# Editing a minibinder against a peptidase S24/S26A/S26B/S26C domain-containing protein

Target sequence: MSDLDTPQEIFNTNCSTNSEPFALQNLGKYMIPEFSENCIVIIDPSMKIHNHAYTVVRYDMEIYFRQYIERGSRKFLICLNTQYDDIELKGEFTVVGCVIQQKQRKQKPLHYYHLNTSTKEMSFSASGTLKNNKEKQL

Starting binder: EYRFAPAPNSDDFRFIYIRSDGNIEVYDADGNRILAYSPSDGLTLDEALDAVFDVLDELFDDQ

Here is the predicted structure of the unmutated complex.
Amino acid sequence: MSDLDTPQEIFNTNCSTNSEPFALQNLGKYMIPEFSENCIVIIDPSMKIHNHAYTVVRYDMEIYFRQYIERGSRKFLICLNTQYDDIELKGEFTVVGCVIQQKQRKQKPLHYYHLNTSTKEMSFSASGTLKNNKEKQL
Amino acid sequence: EYRFAPAPNSDDFRFIYIRSDGNIEVYDADGNRILAYSPSDGLTLDEALDAVFDVLDELFDDQ
Repeated sequence: MSDLDTPQEIFNTNCSTNSEPFALQNLGKYMIPEFSENCIVIIDPSMKIHNHAYTVVRYDMEIYFRQYIERGSRKFLICLNTQYDDIELKGEFTVVGCVIQQKQRKQKPLHYYHLNTSTKEMSFSASGTLKNNKEKQL
Repeated sequence: EYRFAPAPNSDDFRFIYIRSDGNIEVYDADGNRILAYSPSDGLTLDEALDAVFDVLDELFDDQ
């Protein structure tokens, strides 16, 4: 079971019991300005993909960190940096997980999901926010 | 044993695993372990990630 913790084994065993969040350091510029170059993102494999989610997706034997966008029946992986082309998903793809937090050097993390403790509803924000004392955040 | 599809392009990502005992491992996109690190006891995730930044900076930003 410990051998299932490597990146290659995690991707091969999408049906495995390893559903715990993990981190990914973003080395590219595809997702600026929201995600800085070299930032660390926290990925939750158990979070279901949804419109506007920031995701890690395997498609066409490649791994992408992008924003997932639905336009009618069409699905896209969008670069926030408009200098790069988007990808239309035209076949099977695998969601590795959704980004729930961003961590930058010596800064408090930014959160993308907020739990309303009264209604128990989770909401998504495309602009990361700092934790506050009045809300629960992922 | 379990093998997944080819790793992502090596220049775009590093994978960071924080194990239940607090040990941290970093892999490049080709699956090579480039860091094994045991932070001090009692660190929050936020503090541990700052430590990871510092170690990675020494390994790669030191020209």

All structures and effects on binding here are computed, so treat them as plausible estimates rather than measurements.

## R14Y

R14Y scores far below the starting design, our incumbent. Binder Arg14, on the first strand, pairs backbones with target Gln25, makes an additional hydrogen bond to it, and rests against Gln25 and Leu27. Tyrosine keeps the pairing and packing but loses the additional bond, which suggests that arginine's long, flexible hydrogen-bond donor matters here.

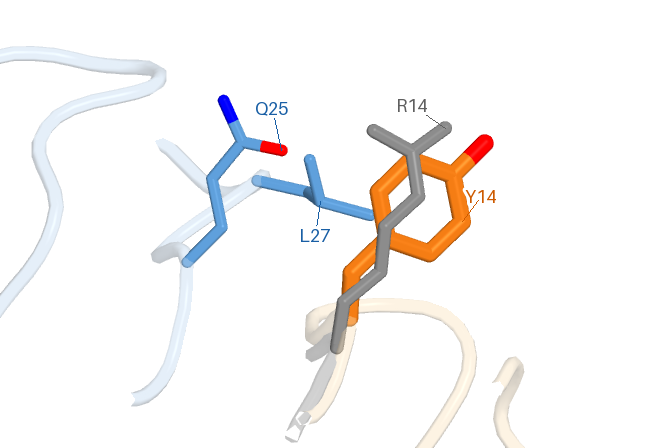
R14Y beside target Gln25 and Leu27, with the old side chain gray, the new one orange and target residues blue. In every panel, a dashed line is a polar contact in that particular model; only those that persist from model to model count as bonds in the text.

## Y17L + L49K

With Y17L + L49K, predicted binding is sharply reduced. In the incumbent, strand residue Tyr17 lies against target Thr6, Pro7, Ile10 and Phe22, while helix residue Leu49 contacts target Ile40 and Lys103. The mutant cannot be placed reliably, so its contacts are unknown. A lysine beside a hydrophobic residue and another lysine looks unfavorable, but either edit could be responsible.

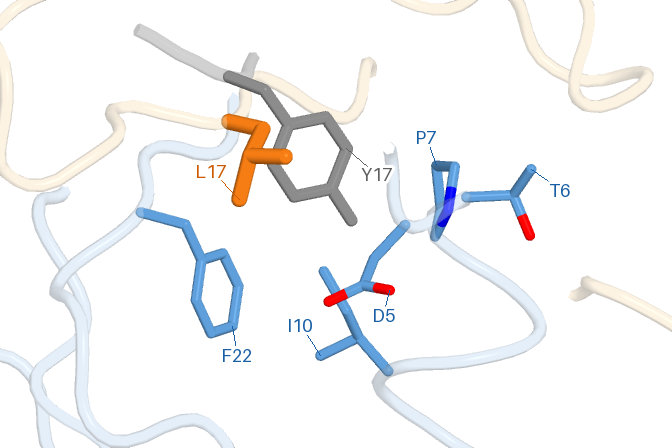
Y17L with target Asp5, Thr6, Pro7, Ile10 and Phe22.

## I16F + D30Y

I16F + D30Y comes out behind in the prediction. Like isoleucine, the binder's new Phe16 pairs backbones with target Ala23 and packs against Ala23 and Ile40. Binder loop position 30 goes from grazing target Gln8 to having no consistent partner. The binder shifts, gaining contacts through Pro6 and Asp46, but its Phe15 leaves target Pro7 and Phe11 and its Tyr17 leaves Ile10. The larger ring at 16 may force this movement, though the edits are not separated.

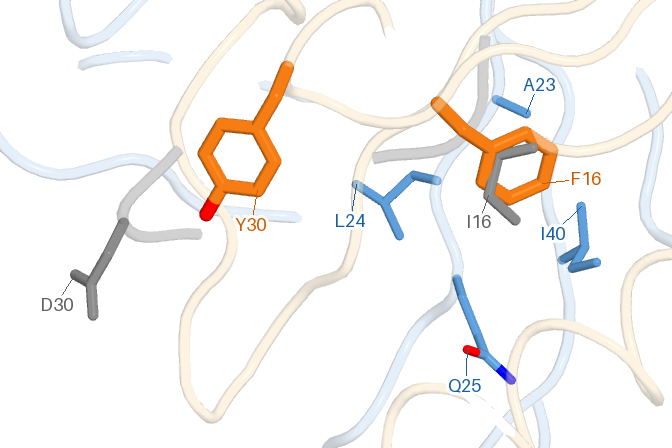
I16F + D30Y with target Ala23, Leu24, Gln25 and Ile40.

## F13N + F15Y

F13N + F15Y is predicted to be damaging. Binder loop residue Phe13 covers target Leu24, Ile63 and Phe65, whereas asparagine reaches only Leu24. The pose moves, and strand position 15 trades target Pro7 and Phe11 for Phe22 while keeping Leu24. Both edits add polarity against a hydrophobic surface, a possible cost that cannot be assigned to either alone.

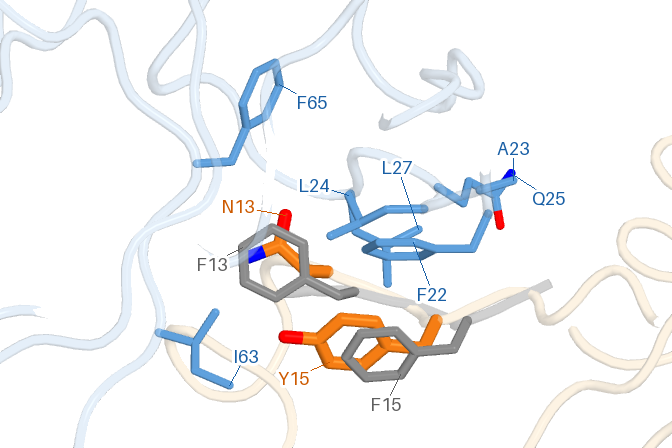
F13N + F15Y with target Phe22, Ala23, Leu24, Gln25, Leu27, Ile63 and Phe65.

## R14L

Predicted binding drops steeply with R14L. Leucine preserves the backbone pairing with target Gln25 and the contact with Leu27, but neither packs against Gln25 nor makes the additional hydrogen bond. Binder Tyr17 also loses target Ile10. That hydrogen bond is missing with both tyrosine and leucine, making it a likely reason for arginine's advantage.

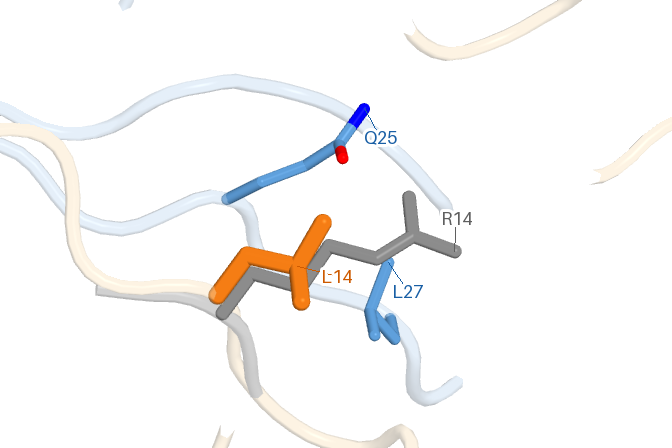
R14L beside target Gln25 and Leu27.

## P8R + F13N

P8R + F13N scores above the incumbent and takes its place. Binder loop residue Pro8 only brushes target Ile63, but Arg8 forms backbone hydrogen bonds with Met61 and Ile63. Replacing proline frees a backbone NH, which plausibly helps. Binder Asn13 gives up target Ile63 and Phe65, packs against Leu24 and Gln25, and hydrogen bonds to the Leu27 backbone.

The surrounding loop changes partners too. Binder Ser10 meets target Glu62, and Asp11 gains target Tyr30 and a salt bridge to Arg66, while Asp12 loses its backbone bond to Leu27. F13N has now appeared with opposite outcomes, so its companion edit seems to matter.

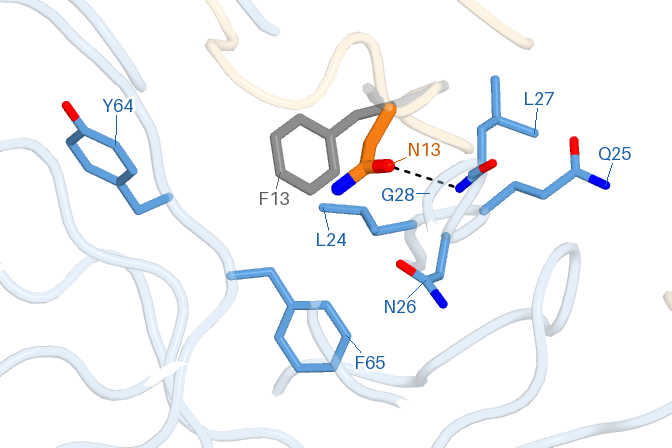
F13N with target Leu24, Gln25, Asn26, Leu27, Gly28, Tyr64 and Phe65.

## A7Y

A7Y leaves predicted binding essentially unchanged, and the incumbent stays. Binder loop residue Ala7 sits against target Arg58 and Ile63. Tyrosine merely skims Ile63 in a shifted pose, so the added bulk apparently finds no useful pocket.

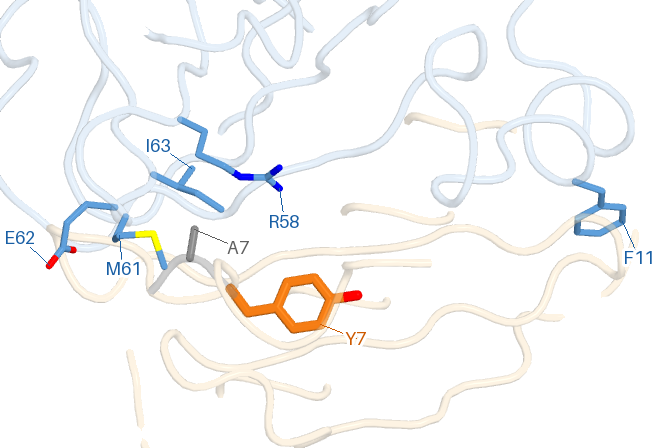
A7Y with target Phe11, Arg58, Met61, Glu62 and Ile63.

## D12G

D12G is predicted to be advantageous and becomes the incumbent, carrying P8R + F13N with it. This binder loop position makes only glancing contact with target Leu27 before and after. The changes lie elsewhere: as the pose shifts, binder Arg8 gains a hydrogen bond to the target Asp60 backbone, packing against Met61 and a salt bridge with Glu62. Binder Ser10 stops packing against Glu62, and Phe15 leaves target Phe11. Glycine's backbone freedom may let the loop seat Arg8 better.

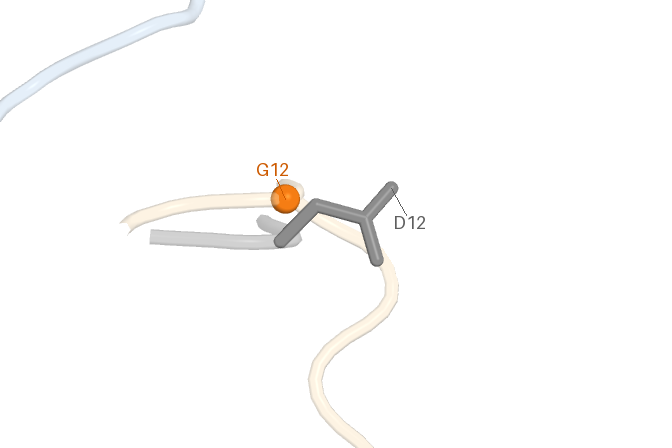
D12G, with no target residue near enough to be drawn.

## F15L + P39V

F15L + P39V scores below the incumbent. Binder Phe15 now spans target Phe22, Leu24 and Ile63, and the smaller leucine misses Ile63. Binder loop position 39 has no lasting target contact as either residue. Binder Ala7 and Ser10 gain contacts, but Ser10 loses a hydrogen bond to target Glu62, and Arg8 loses its Asp60 bond and Met61 packing. Poorer filling at 15 is plausible, although P39V could affect the fold.

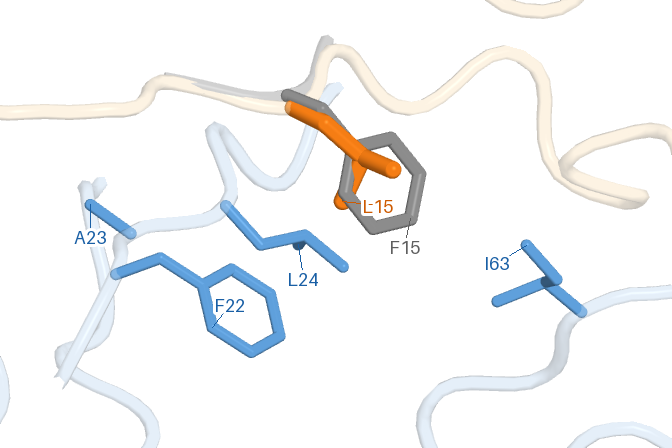
F15L with target Phe22, Ala23, Leu24 and Ile63.

## P6E + L49W

P6E + L49W falls far behind in the prediction. Binder loop residue Pro6 lightly touches target Arg58 and Met61, while glutamate finds no stable partner. Helix residue Trp49 contacts target Ala23 instead of leucine's Ile40 and Lys103. The pose shifts and binder Ala7 loses target Glu62. Together with the L49K mutant, this suggests that 49 needs a moderately sized hydrophobe, though both mutants carry another edit.

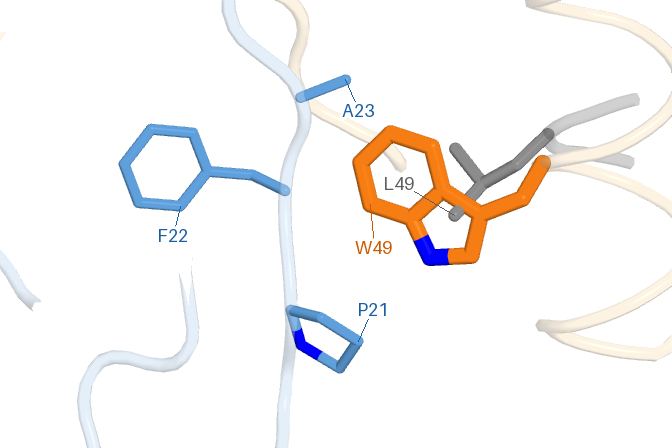
L49W with target Pro21, Phe22 and Ala23, the old binder superposed on the new pose.

## F4L + D57E

F4L + D57E is predicted to be tolerated, without displacing the incumbent. Binder loop residue Phe4 has no persistent contact by now, and leucine just grazes target Arg58. On the helix, Glu57 retains aspartate's salt bridge to target Arg105, so either acid seems to serve. Binder Phe53 and Asp54 gain polar contacts with Arg105, with no clear predicted benefit.

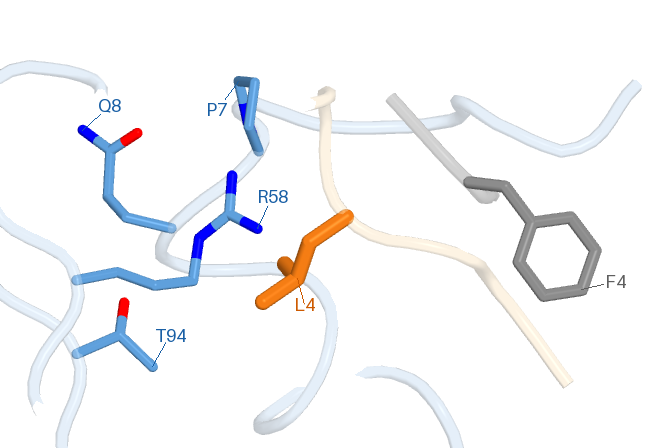
F4L with target Pro7, Gln8, Arg58 and Thr94, the old binder superposed on the new pose.

## Y2W + D46N

For Y2W + D46N, predicted binding is about the same, and neither edit is kept. Neither aromatic residue at binder loop position 2 engages the target steadily. Helix residue Asp46 forms salt bridges with target Lys103 and Lys108, whereas neutral asparagine hydrogen bonds and packs with Lys103 alone. In the shifted pose, binder Asp11 bonds to the target Phe65 backbone, while Arg8 loses its Asp60 bond and Met61 packing. The charge at 46 appears dispensable here.

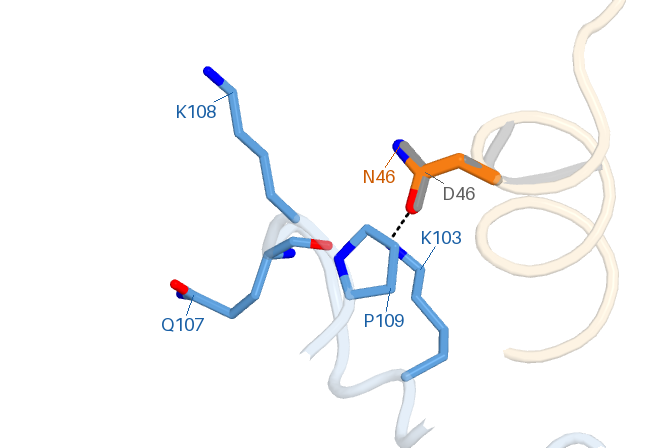
D46N with target Lys103, Gln107, Lys108 and Pro109.

## A5N + N13S

A5N + N13S reduces predicted binding. Both edits remove hydrogen bonds from the binder loop: Ala5's backbone bond to target Arg58, and Asn13's bond to the target Leu27 backbone. The shorter serine keeps only Leu24. Binder Asn9 also leaves target Ile63, while Arg8 and Asp11 change as in the previous mutant. That mutant held level, so the bonds lost at 5 and 13 are likelier suspects, individually or together.

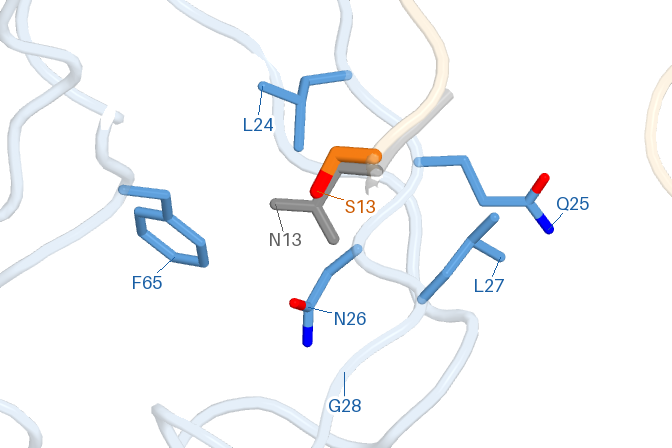
N13S with target Leu24, Gln25, Asn26, Leu27, Gly28 and Phe65.

## Y17A + D50N

Y17A + D50N scores level with the incumbent, which stays. Binder Tyr17 now touches only target Phe22, and alanine gives that up. Helix residue Asn50 replaces aspartate's salt bridge to target Lys103 with a hydrogen bond, keeping the packing and hydrogen bond to Lys106. The pose moves: binder Ala7 gains target Met61 and Ile63, Asn9 loses Ile63, and Arg8 loses its Asp60 bond and Met61 packing. Tolerating alanine at 17 casts more suspicion on L49K in the earlier pair, although Tyr17 had more partners then.

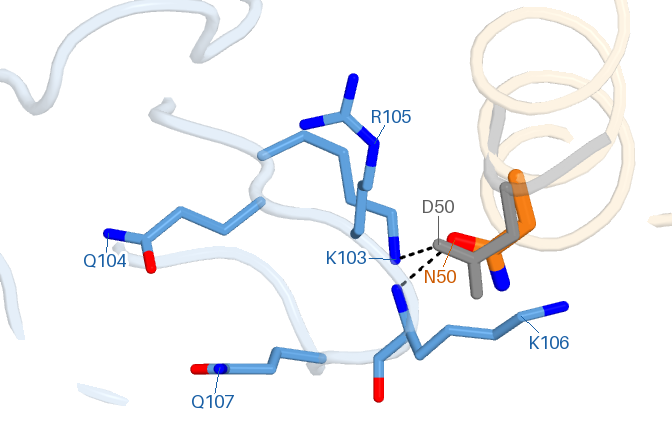
D50N with target Lys103, Gln104, Arg105, Lys106 and Gln107.

## F4L

On its own, F4L makes no appreciable difference to predicted binding and is not kept. Binder Leu4 again brushes target Arg58, where phenylalanine has no regular partner. This fits a peripheral position and suggests that D57E was also roughly neutral.

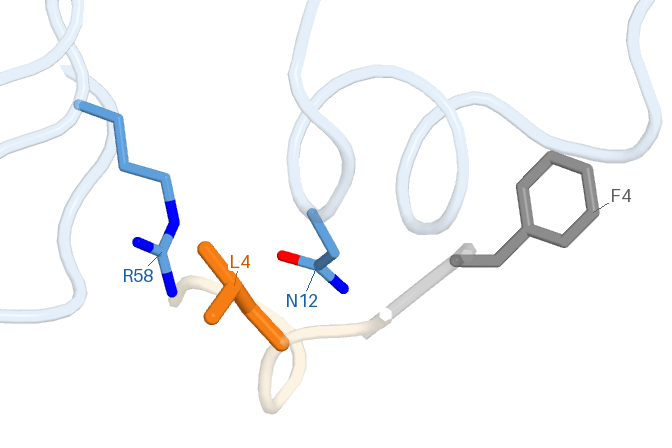
F4L with target Asn12 and Arg58, the old binder superposed on the new pose.

## R14Y + F15Y

R14Y + F15Y is predicted to be severely damaging. The edits replace binder Arg14, which engages target Gln25 and Leu27, and Phe15, which covers Phe22, Leu24 and Ile63. No trustworthy pose emerges to show new contacts. R14Y alone was very costly in the starting design and could account for this, leaving F15Y's share uncertain.

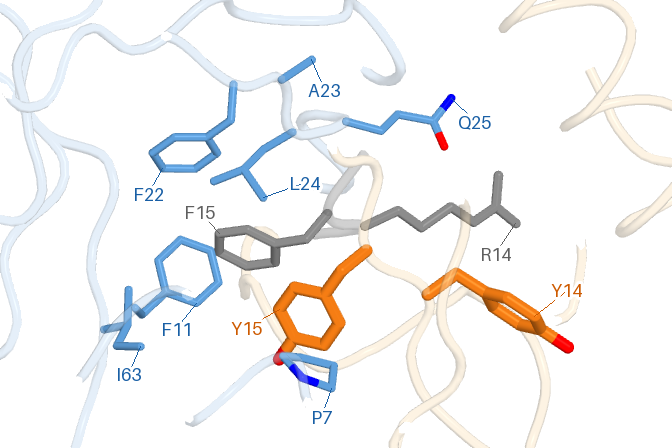
R14Y + F15Y with target Pro7, Phe11, Phe22, Ala23, Leu24, Gln25 and Ile63.

## What the predictions favor

The best design is P8R + D12G + F13N, which scores far above the start and has a confidently predicted interface.

Final binder: EYRFAPARNSDGNRFIYIRSDGNIEVYDADGNRILAYSPSDGLTLDEALDAVFDVLDELFDDQ

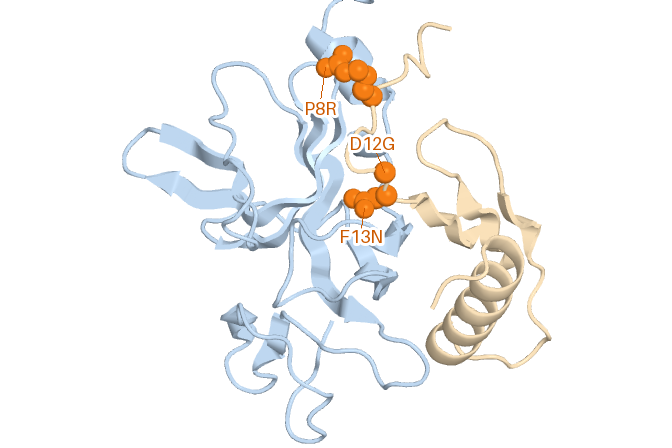
The whole final complex, with the target pale blue, the binder pale orange and side chains that differ from the start as orange spheres.

The predictions favor a binder strand paired with target Ala23 and Gln25. Binder Arg14 has the clearest support, probably through its extra hydrogen bond to Gln25. Phe15 against target Phe22, Leu24 and Ile63, and Ile16 against Ala23 and Ile40, also look worth keeping, on evidence from paired edits.

In the preceding binder loop, they favor Arg8 bonding along target Asp60 to Ile63, a flexible Gly12, and Asn13 reaching the target Leu27 backbone. On the helix, binder Leu49 and Phe53 cover target Ile40 and Lys103. Polar residues at binder positions 46, 50 and 57 meet the target's basic stretch from Lys103 to Lys108, with asparagine tolerated at 46 or 50 and either acid at 57.

Avoid tyrosine or leucine at binder position 14. Be wary of replacing Phe15, enlarging Ile16, shortening Asn13, or putting positive charge or bulk at 49. The edits tried at binder positions 2, 4 and 7 offer no clear predicted gain.